# Nanobody substitutions against Dickeya cyanophycin synthetase

The target was cyanophycin synthetase from Dickeya, possibly a single domain of it.

Target sequence: MPLGKTFFSETLNNRLAPESRRGIAAAGRFAGSLGLPVFVKPNNLSQGAWVTKVYDMPSMAAICNHIFSRTDVLLVEQVCQGRDYRVVVLGGTVISAYERFPLAVYGDGMRTIQQLLVAAQQSLTHRGRPGSQINPHDPRIDIKLADMGLSRKTILPAGQKTFLLDKANLSTGGTSVDFTDTIHQSFAELAITATASLGLRIAGVDIICRDLCTDAATQPWNIIKINSAPGLNNYAALGPEQRERVKALYRQILLLIQQESTITQH

Starting nanobody, numbered sequentially along the chain: QVQLQESGGGLVQAGGSLRLSCAASAAVSGFKTYGWYRQAPGKERAAAAAASRGGTTVAADSVKGRFTISRDNAKNTVYLQMNSLKPEDTAVYYCAAVYDEYSDTLYWGQGTQVTVSS

Co-folded model of the target and the binder:
Amino acid sequence: MPLGKTFFSETLNNRLAPESRRGIAAAGRFAGSLGLPVFVKPNNLSQGAWVTKVYDMPSMAAICNHIFSRTDVLLVEQVCQGRDYRVVVLGGTVISAYERFPLAVYGDGMRTIQQLLVAAQQSLTHRGRPGSQINPHDPRIDIKLADMGLSRKTILPAGQKTFLLDKANLSTGGTSVDFTDTIHQSFAELAITATASLGLRIAGVDIICRDLCTDAATQPWNIIKINSAPGLNNYAALGPEQRERVKALYRQILLLIQQESTITQH
Amino acid sequence: QVQLQESGGGLVQAGGSLRLSCAASAAVSGFKTYGWYRQAPGKERAAAAAASRGGTTVAADSVKGRFTISRDNAKNTVYLQMNSLKPEDTAVYYCAAVYDEYSDTLYWGQGTQVTVSS
Repeated sequence: MPLGKTFFSETLNNRLAPESRRGIAAAGRFAGSLGLPVFVKPNNLSQGAWVTKVYDMPSMAAICNHIFSRTDVLLVEQVCQGRDYRVVVLGGTVISAYERFPLAVYGDGMRTIQQLLVAAQQSLTHRGRPGSQINPHDPRIDIKLADMGLSRKTILPAGQKTFLLDKANLSTGGTSVDFTDTIHQSFAELAITATASLGLRIAGVDIICRDLCTDAATQPWNIIKINSAPGLNNYAALGPEQRERVKALYRQILLLIQQESTITQH
Repeated sequence: QVQLQESGGGLVQAGGSLRLSCAASAAVSGFKTYGWYRQAPGKERAAAAAASRGGTTVAADSVKGRFTISRDNAKNTVYLQMNSLKPEDTAVYYCAAVYDEYSDTLYWGQGTQVTVSS
């Protein structure tokens, strides 16, 4: 479990005994003791909104104030290094688990990075994914390339893989590898418990950890976001096996809805 | 979720200057990435200038040395200073930003027209 601590809005602190008060200044001192970067997020993690990785102290106060505009309690916690996974839970069962990778291109020694981006977008369409998941003109790509000493005009050596975004989201042209049958029981239980604690029947639980296939107790991990409406279309597009798994899951969902309607009518 | 509103566009003669402003509904100091895109008639929207929280800036070759991106955390605003304007700079200019590192959502403004007359 990551090291973390809760902090309170001015409104909530004014209702607390002085010795129990901890506001933005205390949050900053705690973040400093953990070492930046840290996660700053609403304490309830509902819908995963406003989870932010904070890299510097000047930004800390502004981000805390932004979160306090929505809620009275925020959480500051350590950032765990690791691989980015999504675990989908339905009715107390893990129905899908996969690792997510950021958008990448592979050099061919001939085309520029911009040309490879356009080709990657076209390839998504052929694989049944929306081409809009890759924006060839995304400014985040320009920044990442500049940080690597590259540009959109660079011609990468043949076979050289280059990540163009930091986030491993399928909705921004990322890819995935299926771990549904190999997820360790401890992480399955983590995802199920987190889903249930929010009162959700279905959720996508985003986990950072070293290895989803080994015991969670032996490694650091973060639950970053719990999505109550996880999309399955991108997973289904990975291949025929994944498509059949999604079809079976929708059938299972329909059966649960039917059972609930029968119980309610009685 | 994040709302961005551009202002400062208009008609200007070649060689002139404009400063575009982008007011944000979320703290600009929290933007991981922010930038200005432009779309000229008959062309695709393309990056003009962008910046990172860490201070890295980039600009399209056609605007290098003429356009400067900046932000003012106190006014909660991102700027594009455009100098030595050319007719080729005529476009709709859009503010763009990423606030939440985990959503990967790139938020867009509605755009402001810049017209540079010869």

All structures and binding outcomes here were computed, and none was measured.

## The three CDR loops

Trial 1 made A26I + S103E in the starting nanobody. A26, in CDR1, lay against target H66, while S103, in CDR3, only grazed target N169. Predicted binding improved, and the pair entered the running best. I26 kept the H66 contact, and E103 formed a salt bridge with target K225, though close to the like-charged D206. The bridge is a plausible source of the gain, but neither substitution was tested alone.

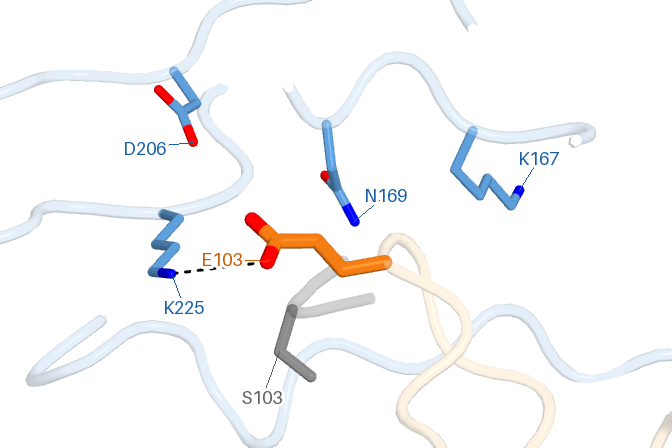
S103E near target N169, D206 and K225, with the old side chain gray, the new one orange and target residues blue. Throughout, dashed lines are the polar contacts of just the one model drawn; the text counts only contacts that most of the models share.

Trial 2 tried T56Y + D104Q. In CDR2, T56 rested on target A146 and D147 and hydrogen-bonded to D147. In CDR3, D104 lay against target K167, near D166, with its backbone bonded to R140. The variant was predicted to bind far more weakly and was dropped. It had no reliable pose to inspect, though tyrosine may be too large to replace threonine against that helix.

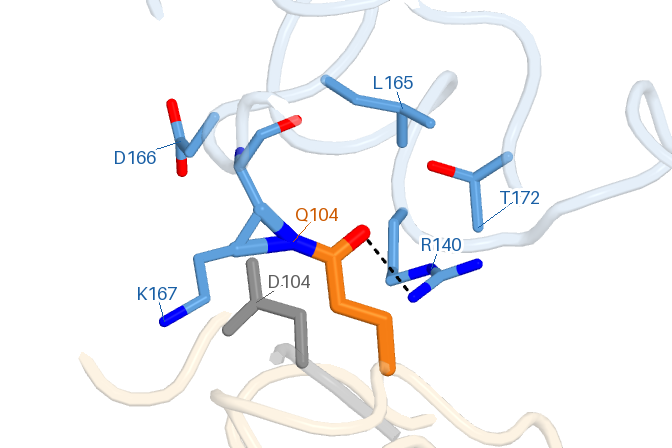
D104Q beside target R140, D166 and K167.

Trial 3 combined S52Y + Y99F, at binder positions touching target I143 and I63 respectively. The pair was predicted to be severely damaging and was discarded. The model could not place the nanobody with confidence. Crowding at I143 is a reasonable guess, since serine to tyrosine adds considerable bulk.

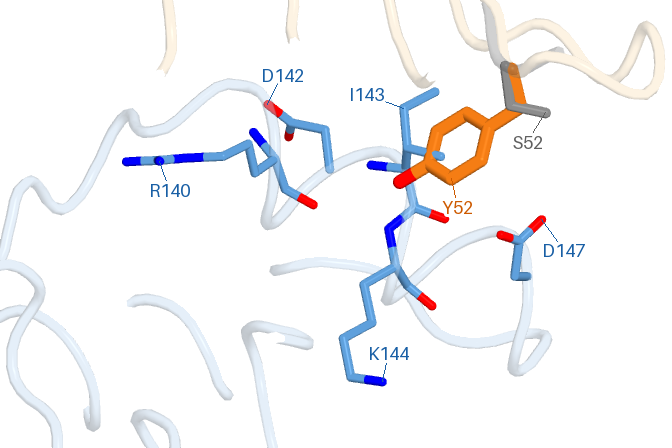
S52Y near target R140, I143 and D147, with the variant laid onto the earlier pose.

Trial 4 made the single substitution E101N in CDR3, where the glutamate lay against target T52. This design was predicted to bind far more tightly and became the running best. N101 nestled against target A49 and hydrogen-bonded to its backbone, while its own backbone bonded to K167. Binder E103 was no longer close to target D206, and framework Y37 gained a bond to the target backbone at P139. A short, neutral amide can donate a hydrogen bond where glutamate cannot, which probably helped the loop settle.

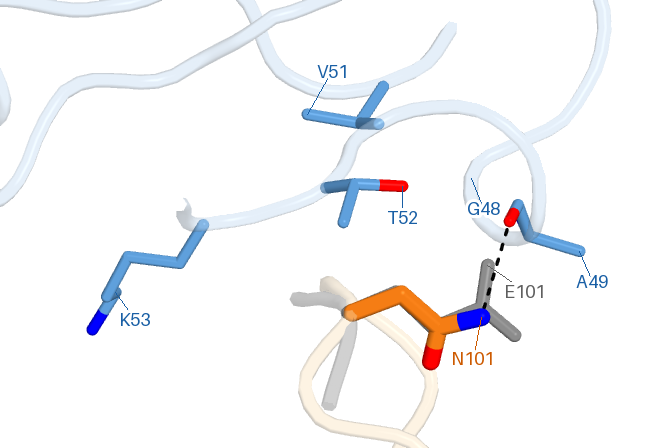
E101N among target G48, A49, T52 and K53.

## The helices bearing H66, R140 and D147

Trial 5 introduced I26L + T56N, changing the residue on target H66 and the one bonded to target D147. Predicted binding was sharply reduced, so the running best stood. L26 made no lasting contact, N56 only brushed A146 and D147, and binder V58 came away from target D142 and I143. CDR2 seems to have loosened, perhaps because asparagine lacks threonine's compact, branched shape.

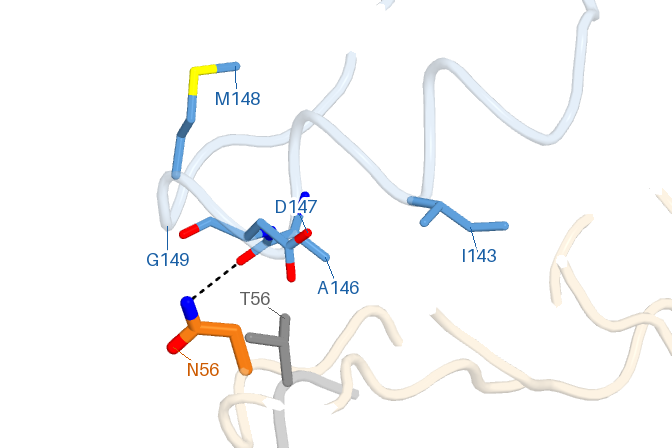
T56N facing target I143, A146 and D147.

Trial 6 brought together A50T + D100S + L106V. Binder A50 just reached target I143, D100 paired backbone to backbone with target K53, and L106 lay on target P139 and R140. The set was expected to hurt badly and was not kept. S100 and V106 retained their partners, while T50 had no stable one. The cost may have arisen nearby, as binder Y37 lost its bond to P139 and T56 its hold on A146 and D147.

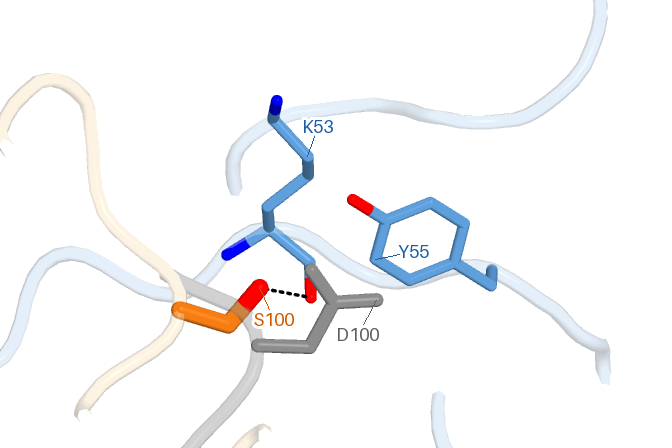
D100S next to target K53 and Y55.

## The surface beneath CDR3

Trial 7 tested V98W + Y99H + N101W. V98 touched target R140, Y99 now lay on target T52, and N101 was bonded to target A49 and K167. The model predicted much weaker binding, and the variant was set aside. W98 reached R140 and K167, W101 bonded to T52, and H99 lost steady contact. The pose shifted, breaking the backbone bonds from D100 to target K53 and from D104 to R140. The tryptophans probably needed more room than the loop had.

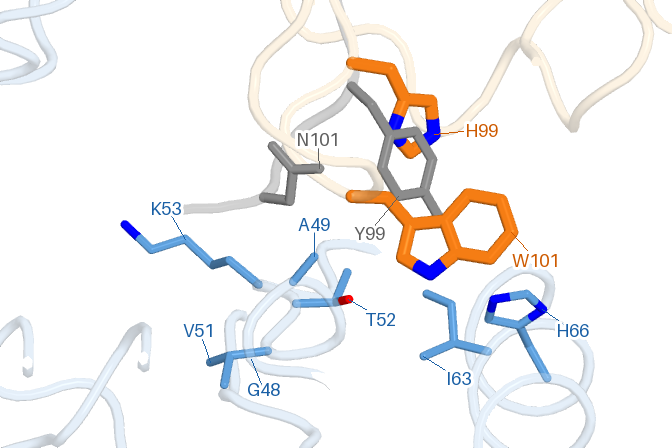
N101W and Y99H near target A49, T52, I63 and H66.

Trial 8 made I26A + E103D + D104G. I26 sat on target H66, E103 lay along target G48 and A49 and bridged to K225, and D104 now had a salt bridge with target K167. Predicted binding fell steeply, leaving the running best in place. No trustworthy pose emerged. Shortening one acid and removing its neighbor could have undone the pairing with these lysines, and glycine may have loosened the loop.

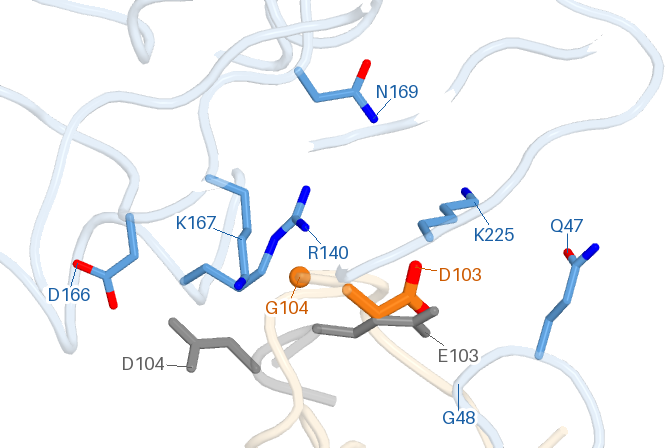
E103D and D104G near target R140, K167 and K225.

Trial 9 paired E103L + L106F, replacing the partner of target K225 and the leucine on target P139 and R140. This was predicted to be highly damaging and went no further. F106 kept its contacts and added target I143, but L103 only skimmed target K167, N169 and L170. Losing the charge at 103 is the likelier cause, since leucine offers little to a lysine-rich surface.

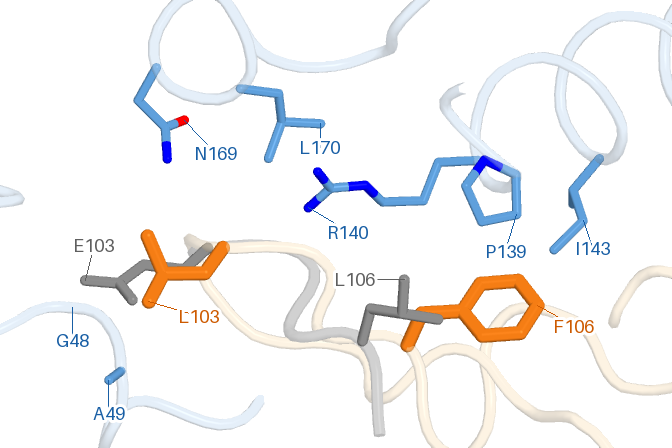
E103L and L106F with target A49, P139, R140 and N169.

## Around Y55, S59 and the P139–D147 helix

Trial 10 tried R53I + T56Y in CDR2, where R53 lay against target Y55 and T56 against target A146 and D147. The nanobody was predicted to bind much more weakly, and neither change was kept. As with the earlier T56Y variant, there was no convincing pose. That casts suspicion on the tyrosine, although losing arginine's long reach to Y55 may also have mattered.

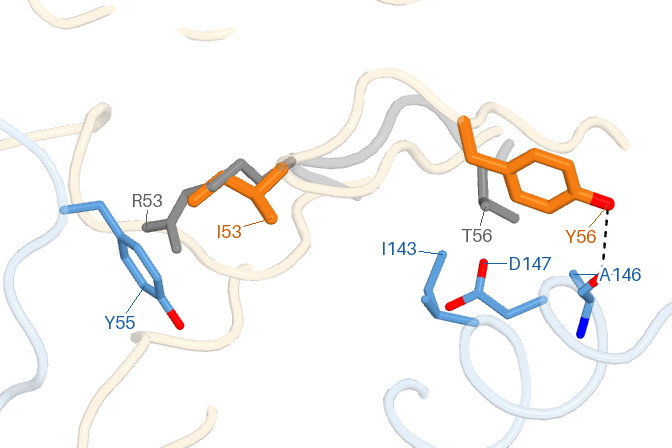
T56Y and R53I facing target Y55, A146 and D147.

Trial 11 combined S29H + A50V. S29, in CDR1, hydrogen-bonded to target S59, and binder A50 was at the edge of contact with target I143. Predicted binding was reduced, so the running best stayed. H29 leaned on S59 without the hydrogen bond, and V50 reached I143 while binder T56 slipped off target A146. The added packing apparently did not repay those losses.

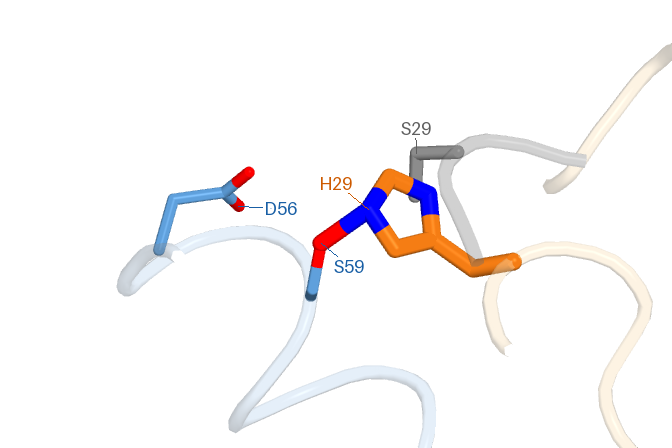
S29H beside target D56 and S59.

Trial 12 made T105P + L106Y near the end of CDR3. T105 grazed target A49, and L106 covered target P139 and R140. Predicted binding was essentially unchanged, and the pair was not carried forward. P105 brushed R140, while Y106 added packing on target D138 and a hydrogen bond to N135. Binder Y102 lost its backbone bond to target K167, so gains and losses may have cancelled.

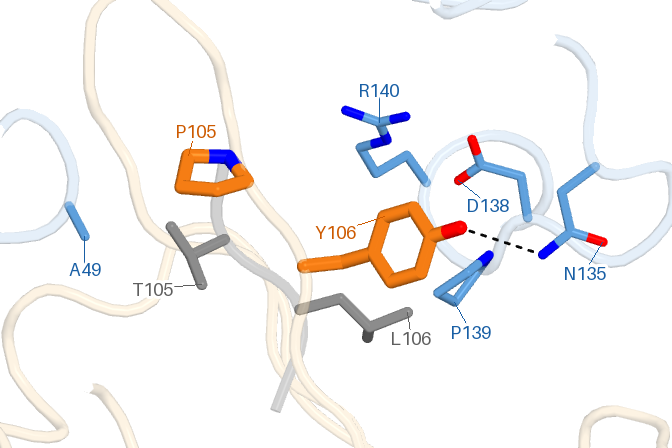
L106Y and T105P near target N135, D138, P139 and R140.

## The K53 strand and the flanking contacts

Trial 13 introduced D100S + N101H, at the residues bonded to target K53 and to target A49 and K167. These were expected to hurt greatly and were rejected. S100 was left barely in reach of K53 and K167, and H101 lay on target V51 without the asparagine's hydrogen bonds. Since S100 had kept its K53 pairing in trial 6, the histidine ring is the more likely source of the disruption.

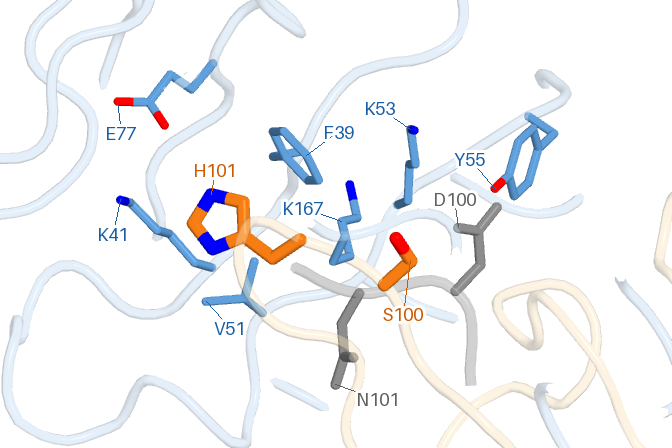
N101H and D100S near target V51, K53 and K167.

Trial 14 tested T33H + T56H. T33, in CDR1, rested on target I143, and T56 held target A146 and D147. Much weaker binding was predicted, and the running best remained. H33 still touched I143, but H56 kept only packing on D147, without the hydrogen bond or the A146 contact. This again suggested that a small hydroxyl-bearing residue suits position 56.

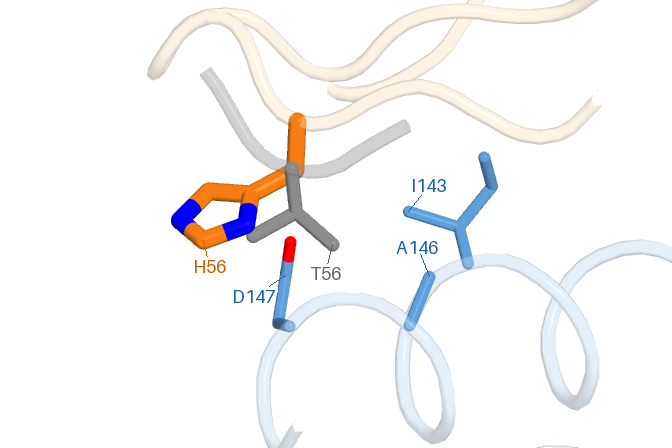
T56H against target I143, A146 and D147.

Trial 15 made I26A + T33S + Y99T, shrinking the side chains on target H66, I143 and T52 respectively. The combination was predicted to be advantageous and became the running best. A26 only brushed target A49, W50 and H66, S33 stayed on I143, and T99 had no persistent contact. Elsewhere, binder D100 gained a salt bridge with target K53, and Y102 exchanged its backbone bond to K167 for a bond to the backbone of target C80. Less bulk may have let CDR3 seat better, though no single substitution can be credited.

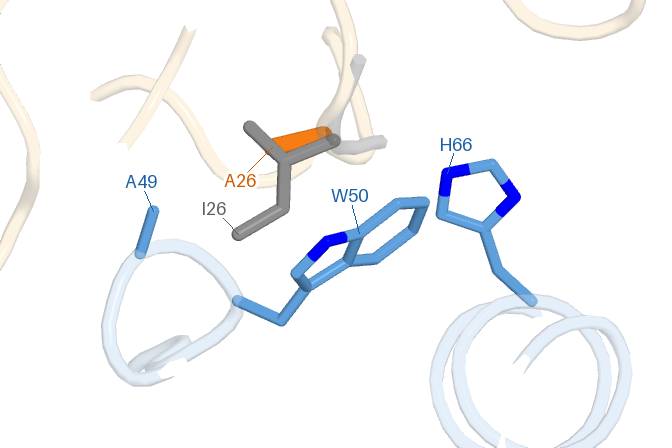
I26A near target A49, W50 and H66, with the old binder laid onto the new pose.

Trial 16 tried A50W + S52T + D104N. Binder A50 grazed target I143, S52 lay against it, and D104 contacted target R140 and K167. Predicted binding was greatly reduced, and the variant was dropped. With no dependable pose, the cause stayed uncertain; crowding at I143 and the loss of charge beside K167 are both plausible.

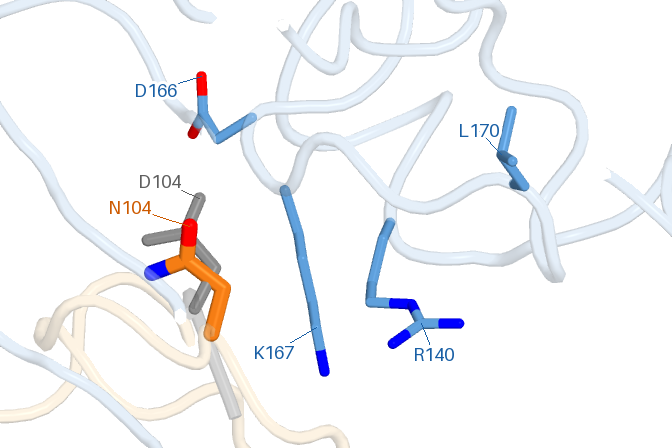
D104N among target R140, D166, K167 and L170.

## What this target wants

The best design overall came from trial 15. It carried T33S + Y99T + E101N + S103E relative to the start, and was predicted to bind far more tightly, with a confidently modelled interface.

Final nanobody: QVQLQESGGGLVQAGGSLRLSCAASAAVSGFKSYGWYRQAPGKERAAAAAASRGGTTVAADSVKGRFTISRDNAKNTVYLQMNSLKPEDTAVYYCAAVTDNYEDTLYWGQGTQVTVSS

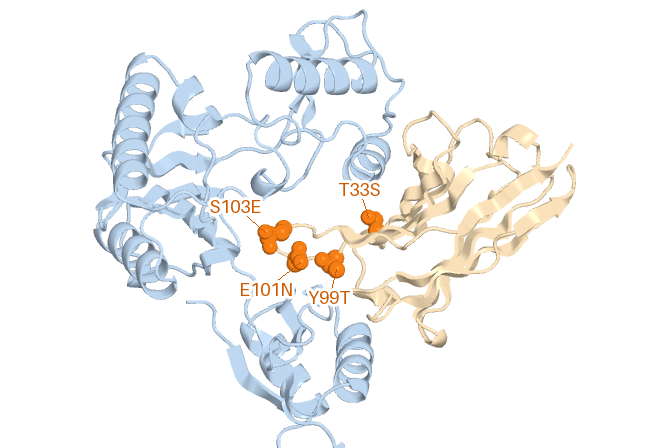
The final complex, with the target pale blue, the binder pale orange and side chains that differ from the start as orange spheres.

The predictions favor a CDR3 with acids at 100, 103 and 104 and asparagine at 101. In the final model, D100 paired with target K53, D104 contacted target R140 and K167, and the aromatic Y102, never varied, lay among target F39, C80, N222 and I224. E101N was the only gain isolated to one substitution. However, N101's bond to A49 and E103's bridge to K225 were absent from the final model, so those particular bonds may not be the whole explanation.

Along the target's P139–D147 helix, the predictions favor small binder residues at 33, 50 and 52, threonine at 56 for D147, and nonpolar packing from V58, V98 and L106. Tyrosine at 106 was tolerated alongside P105. Unvaried binder residues completed the interface, including Y37 on target P139 and D142, and salt bridges from K32 to target D166 and from D61 to target K153. Positions 26 and 99 did not need large side chains.

The changes to avoid, by these predictions, are added bulk at 50, 52 and 56, rings at 101, and removal of the CDR3 acids. Each was tested only alongside other substitutions, so these cautions remain inferences.